# Reading the interface between a minibinder and FlgN

The starting design is a 64-residue minibinder that lies against the helices of its target, the FlgN protein from Hyphomicrobiales. Every structure and binding effect described here is computed rather than measured.

Target sequence: MNAMSRSANPAASRALTTCIGRLEELVDQESEALSHNQPIDLQEFNHRKSRALLELSRMARAVPAENISTDARIGIIRLREKLQRNQDLLKTHISAVQTVAGLIAKAMSDAESDGTYSVPLGARV

Starting design: SFMLEKGLLITQKLLSLLKVMMNPGEVSEAEKRQLRRNIRAVRRIKRALGMSDPADEEDDEEED

This is the structural model for those sequences.
């Protein structure tokens, strides 16, 4: 029975602080790339964020709220602010992509309504 | 835009998890259940891609 280690597990507390710090760096990297419109490997960032989500979920079960150290709390507050900024940047980029897609769809619709070049008409040529 | 939307959902799940960690009494049970379902879905996708670890597989058995 491991009841004595439930409230003060140094390894779990250290792992939590490390995970928070690594996630701050990751979120900053993605946000910087998004804010400067740089080429970005979204699939790689999504994989890294998902891994961190699963890792953090395990640590959340291991470290009750009352046992989160002051340093970890400060890190979590800072991380939440960075994630809020990241969320806003992603929403802005999604909106921009949807606007461009709408403009393309309209241009394609206008071209189809013209009908003067019926080349793809059933491929009968 | 699929990858952007997926990234947004992951960021939102991270925000929800941090909220639960810091203020567990302030989060509704419906929100907690949805977060657990979202985390399980991420774990299943990771396993399908061959990227899972043993701890992830043990959590697949939980249901809300």
């Amino acid at each position: 029975m491991n009841a004595m280690s439930r409230s003060a597990n140094p390894a779990a507390s250290r792992a939590l602080t490390t995970c928070i710090g690594r996630l701050e760096e990751l979120v900053d990297q993605e946000s910087e790339a998004l804010s400067h419109n740089q080429p970005i490997d979204l699939q790689e960032f999504n994989h890294r964020k998902s891994r961190a989500l699963l890792e953090l979920s395990r640590m959340a079960r291991a470290v009750p709220a009352e046992n989160i150290s002051t340093d970890a709390r400060i890190g979590i507050i800072r991380l939440r602010e960075k994630l809020q900024r990241n969320q806003d940047l992603l929403k802005t980029h999604i909106s921009a992509v949807q606007t461009v897609a709408g403009l393309i769809a309209k241009a394609m619709s206008d071209a189809e309504s013209d009908g003067t070049y019926s080349v793809p008409l059933g491929a009968r040529v | 835009s699929f990858m952007l939307e997926k990234g947004l959902l992951i960021t939102q799940k991270l925000l929800s998890l941090l909220k639960v960690m810091m203020n567990p009494g302030e989060v509704s049970e419906a929100e907690k259940r949805q977060l657990r379902r979202n985390i399980r879905a991420v774990r299943r996708i990771k396993r399908a891609l061959g990227m899972s670890d043993p701890a992830d597989e043990e959590d697949d058995e939980e249901e809300d």

The binder's helix 1 supplies most of the interface, setting L4, L8, L14, L15, L18, M21 and M22 against a largely hydrophobic stretch of FlgN. Helix 2 rests alongside, near target S50 to S57, and the acidic tail pairs with target R58 and R61. Each design makes one substitution in the baseline, meaning the best design so far.

## The patch around target L53 and S57

Binder I39, in helix 2, rests against target L53 and S57. How does I39H affect recognition of the target?

Prediction: Recognition looks essentially the same, and the baseline stays. Histidine finds no steady partner, and binder L18 loses contact with target L56. The isoleucine's packing appears dispensable here.

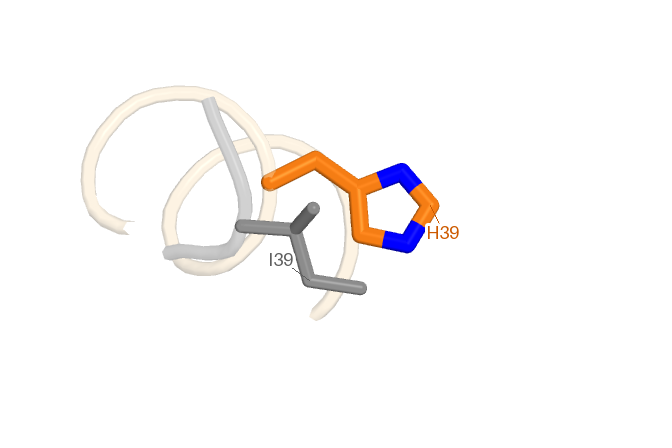
I39H, with the old binder laid onto the new pose, the old side chain gray and the new one orange; target residues, blue in other close-ups, are too distant to be drawn. In every panel, a dashed line is a polar contact in that particular model; the text goes by what most predictions agree on, which may be fewer bonds.

Binder L17, in helix 1, touches target L56 and S57. Imagine a design differing from the baseline only by L17Q: how does its affinity compare?

Prediction: Expected affinity is comparable, so L17 remains. Glutamine keeps those partners and adds target L53, while binder L14 reaches target K49. A neutral polar chain of similar size can apparently fill this space.

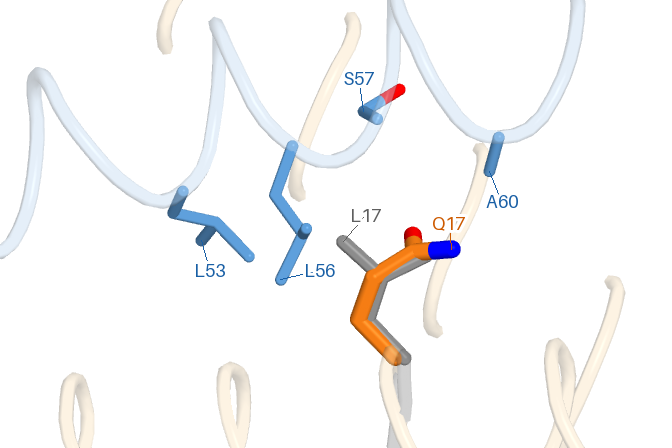
L17Q with target L53, L56, S57 and A60.

## Along helix 1

Binder M3 lies against target L42 and Q43, with a backbone hydrogen bond to target N46. After M3Q, how well does the design bind?

Prediction: Probably about as well as before, leaving the baseline unchanged. Glutamine preserves these contacts and adds a side-chain hydrogen bond to target N46, which may merely repay the cost of taking an amide out of water.

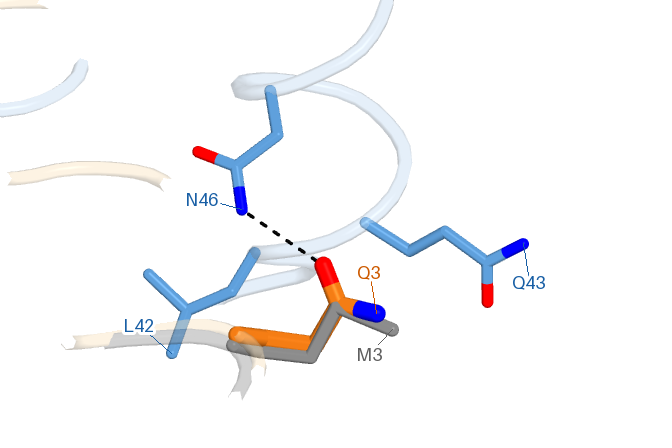
M3Q with target L42, Q43 and N46.

Binder E5 leans on target I94. What does E5Y do to recognition?

Prediction: Recognition is essentially unaltered, and E5 stays. Tyrosine still meets target I94 and hydrogen-bonds to target Q98, but binder L18 loses target L56. The gain and loss may offset each other.

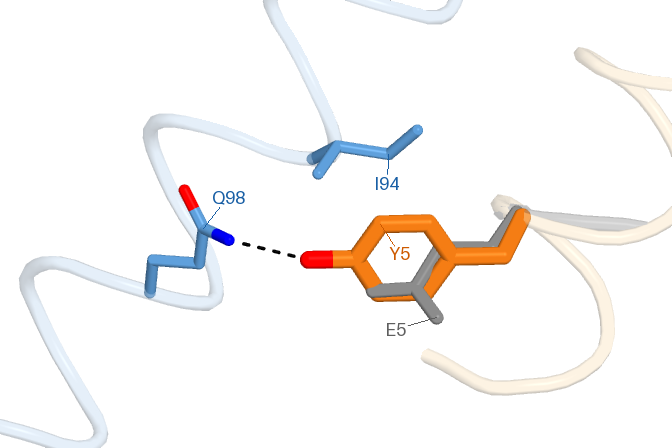
E5Y with target I94 and Q98.

Binder M22, at the end of helix 1, sits against target R73 and I76. If a design differs only by M22R, how does its affinity compare?

Prediction: Modelled affinity is lower, so M22 is kept. Arginine touches target I77 instead and approaches the positively charged target R80. Among other shifts, binder L18 loses target L56 and binder I39 loses target L53. Lost nonpolar packing and charge repulsion are plausible causes.

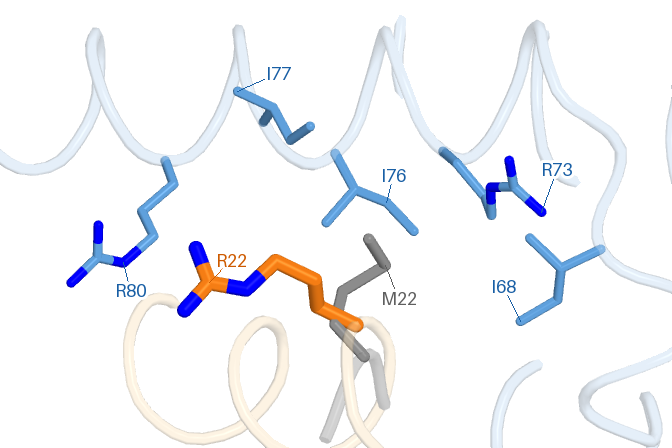
M22R with target I68, R73, I76, I77 and R80.

Binder K6, early in helix 1, only grazes target N46. How well does the design bind after K6E?

Prediction: Probably better than before, and K6E is carried into the new baseline. Glutamate settles against target N46 and hydrogen-bonds to it. Its carboxylate can accept a bond from the asparagine amide, which likely turns a marginal contact into a useful one.

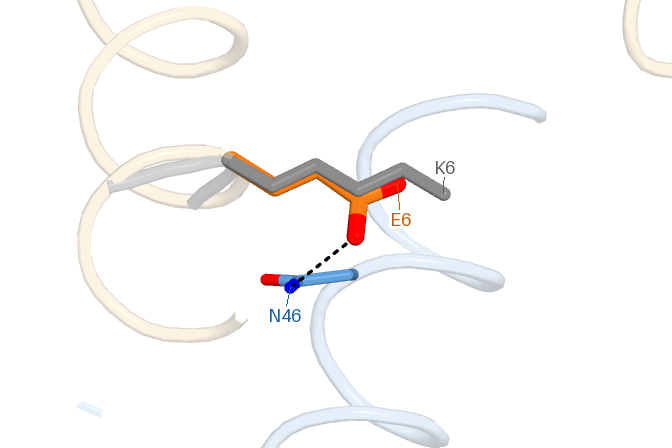
K6E with target N46.

In this baseline, binder M22 still meets target R73 and I76. How does M22Y affect recognition?

Prediction: Recognition suffers, and the substitution is dropped. Tyrosine touches target I76 and I77 but leaves R73, while binder I39 and V42 lose target S57 and L54, respectively. The rigid ring may fit less well than flexible methionine, even without a charge.

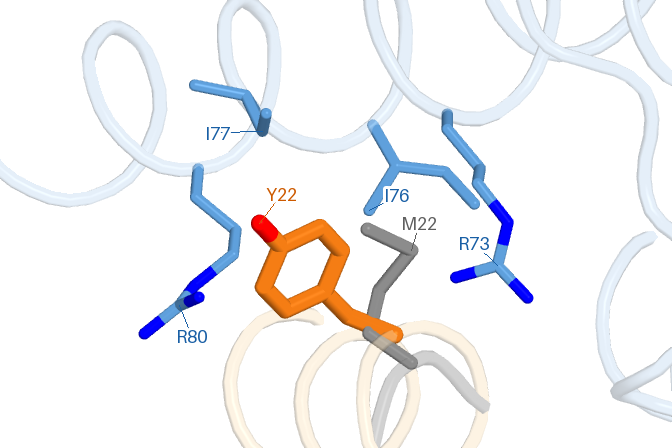
M22Y with target R73, I76, I77 and R80.

Binder I10 contacts target N46, K49 and S50. Picture the baseline with I10W alone: how does affinity compare?

Prediction: Computed affinity is roughly unchanged, so I10 stays. Tryptophan keeps those partners and reaches target L53. New contacts elsewhere include a hydrogen bond from binder K46 to target S50, but binder E6 loses its bond to target N46. The ring seems to trade some interactions for others.

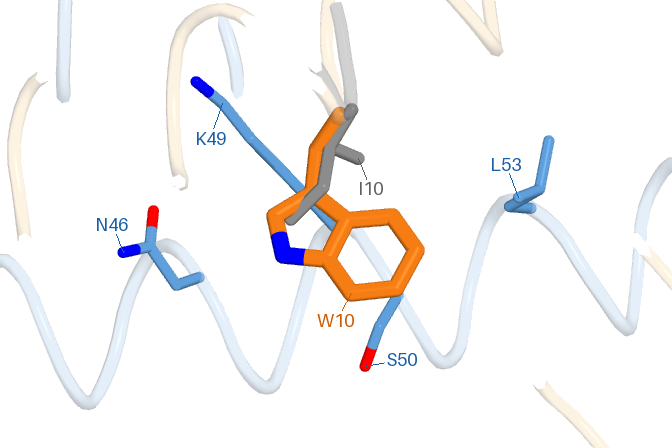
I10W with target N46, K49, S50 and L53.

M22K puts lysine in place of the binder methionine that lies against target R73 and I76. How well does this design bind?

Prediction: Probably less well than the baseline, which stands. Lysine gives up that packing and sits near the like charge of target R80. Binder L15 gains target Q87, but binder D59 loses its salt bridge to target R61. Flexibility alone apparently cannot replace methionine's nonpolar fit.

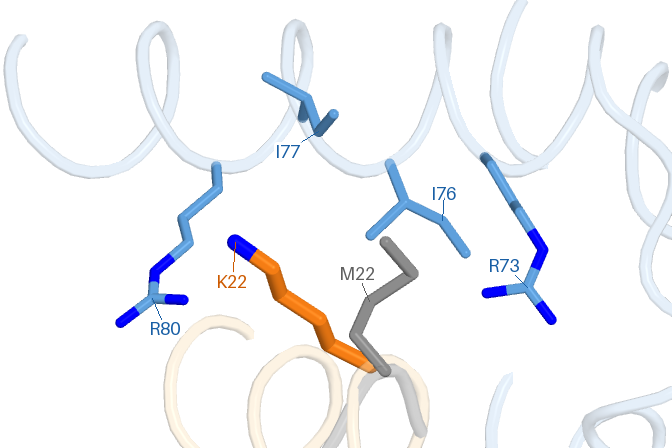
M22K with target R73, I76, I77 and R80.

## The surface around target L56 and R80

Binder M21 nestles among target L16, L56, A60 and I68. What is the effect of M21L on recognition?

Prediction: Recognition declines, so M21 remains. Leucine keeps target A60 and I68 and adds I76, but loses L16 and L56, and helix 2 sheds some packing. The shorter, branched chain probably lacks methionine's reach.

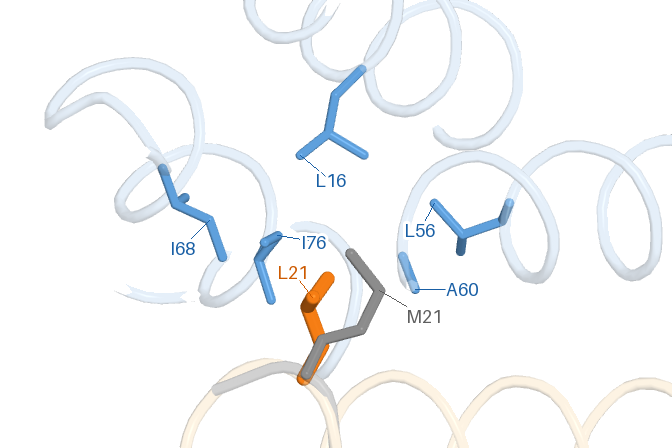
M21L with target L16, L56, A60, I68 and I76.

Binder L18 fits among target L56, I76, L79 and R80. How does the affinity of a design differing only by L18D compare?

Prediction: Expected affinity falls below the baseline's, and L18 is retained. Aspartate touches target I76 and forms a salt bridge with R80, but leaves target L56 and L79. Helix 2 also loses packing. The ion pair likely cannot compensate for putting a charge in a hydrophobic site.

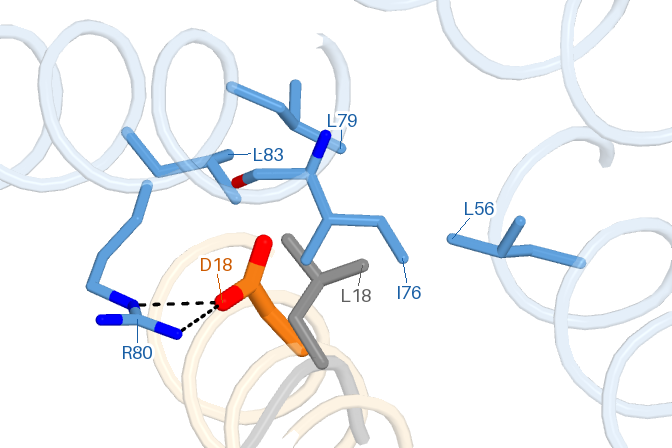
L18D with target L56, I76, L79, R80 and L83.

L18A trims the same binder leucine, which touches target L56, I76, L79 and R80, to a methyl group. How well does the design bind afterward?

Prediction: Probably less well, so the baseline holds. Alanine reaches only target R80, although binder T11, M21 and A55 gain contacts. Together with L18D, this suggests that the site needs nonpolar bulk.

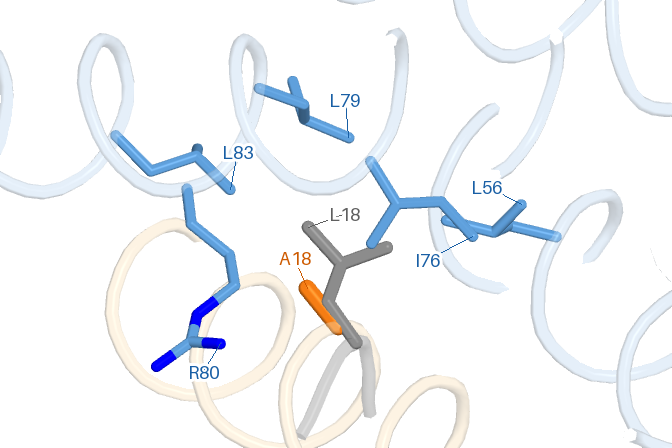
L18A with target L56, I76, L79, R80 and L83.

Binder L17 lies against target L56 and S57 in the current baseline. How does L17R influence recognition?

Prediction: Recognition suffers, and leucine stays. Arginine meets target L53 and S57 but loses L56, and helix 2 loses packing too. Glutamine keeps target L56 and is tolerated, so the lost contact or arginine's size and charge may be responsible.

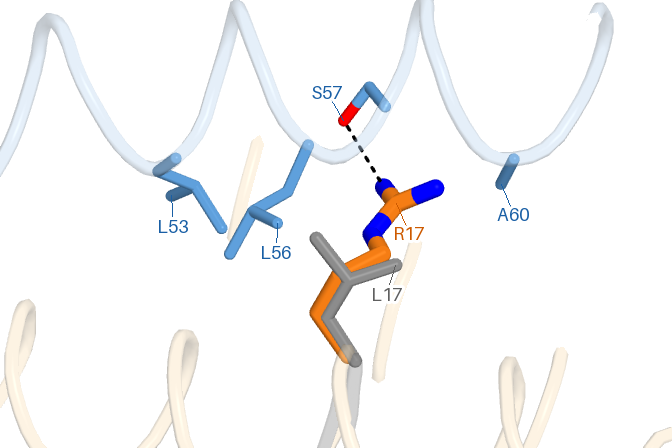
L17R with target L53, L56, S57 and A60.

Binder L15 rests on target R80, L83 and Q84. Suppose only L15M is introduced: how does affinity compare?

Prediction: Modelled affinity is lower, so L15 is kept. Methionine retains target L83 and Q84 but exchanges R80 for Q87. Leucine's branched shape may suit this surface better, though so small a contact change explains little.

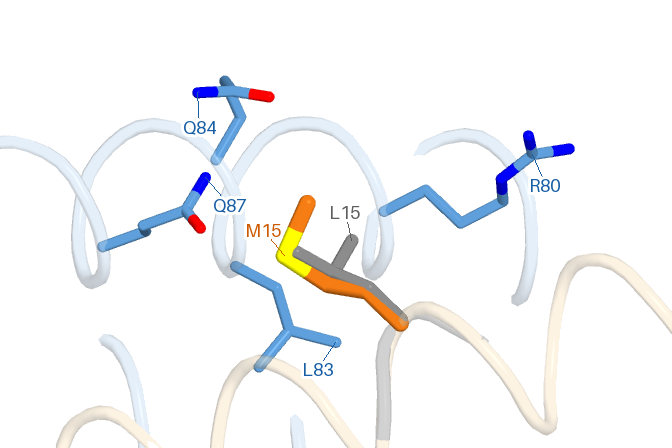
L15M with target R80, L83, Q84 and Q87.

## The binder's N-terminus and helix 2

Binder S1, just ahead of helix 1, brushes target V97. After S1Y, how well does the design bind?

Prediction: Probably far less well, and S1 remains. The modelled binder has no reliable placement on the target, so contacts cannot explain the result.

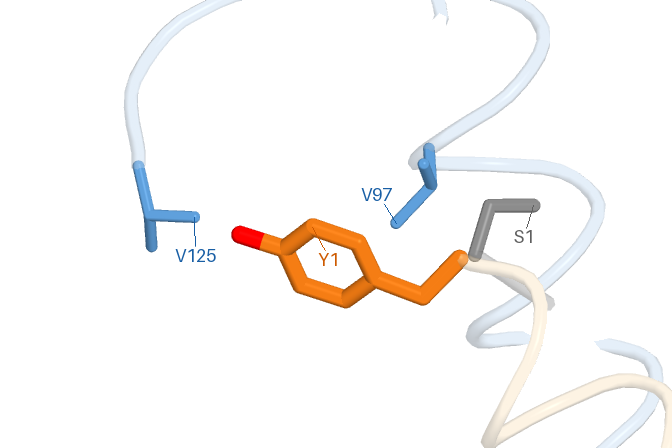
S1Y with target V97 and V125.

Binder K46, in helix 2, hydrogen-bonds to target H47. What does K46R do to recognition?

Prediction: Recognition improves, and K46R joins K6E in the baseline. Arginine hydrogen-bonds to target S50 and to the side chain and backbone of target H47, while lying against target S50 and R51. Binder V42 also gains target L53. The added polar contacts, perhaps especially with target S50, seem to outweigh the nearby positive charge of target R51.

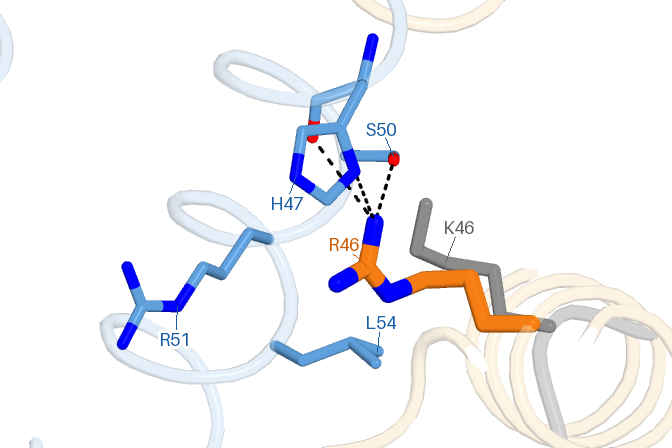
K46R with target H47, S50, R51 and L54.

Binder R46 now engages target H47, S50 and R51. Imagine a design differing only by R46N: how does its affinity compare?

Prediction: Computed affinity is comparable, and the baseline keeps R46. Asparagine retains only the hydrogen bond to target S50. That shared bond may be what matters, or relief from charge repulsion may balance the lost contacts.

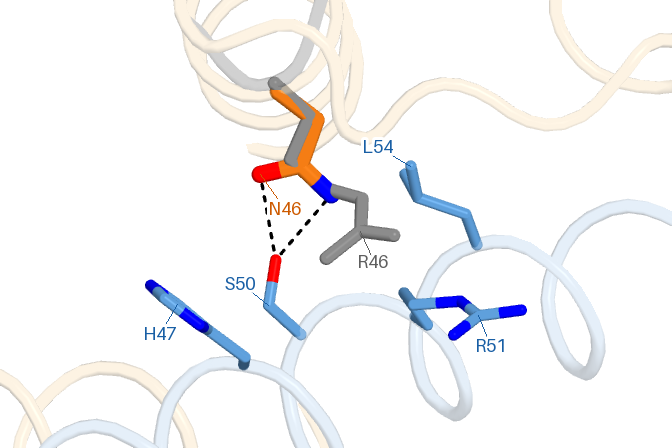
R46N with target H47, S50, R51 and L54.

## The interface as a whole

The best design in the series is K6E/K46R, which is predicted to bind far better than the starting design.

Its sequence: SFMLEEGLLITQKLLSLLKVMMNPGEVSEAEKRQLRRNIRAVRRIRRALGMSDPADEEDDEEED

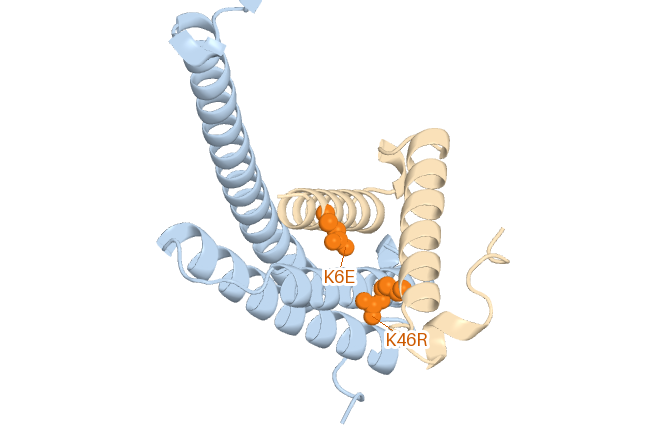
The whole K6E/K46R complex, with the target pale blue, the binder pale orange and the side chains that differ from the start as orange spheres.

The predictions favor a binder whose first helix presents closely fitted nonpolar side chains: leucine at 15 and 18, near target R80, and methionine at 21 and 22, reaching target L16 and I76, respectively. Shape appears to count, since even L15M and M21L lower predicted affinity. Binder L4, L8, T11 and L14 also sit in the interface, but their preferences are untested.

Around this core, the predictions favor hydrogen-bonding partners: glutamate at binder position 6 for target N46, and arginine or asparagine at binder position 46 for target S50. Binder positions 3, 5, 10 and 39 tolerate the substitutions tried without a clear gain, as does position 17 with glutamine, so an extra contact does not by itself signal a better design.

They disfavor a small or acidic side chain at binder position 18, a positive charge at 17 or 22, and tyrosine at 22 or, most strongly, at position 1.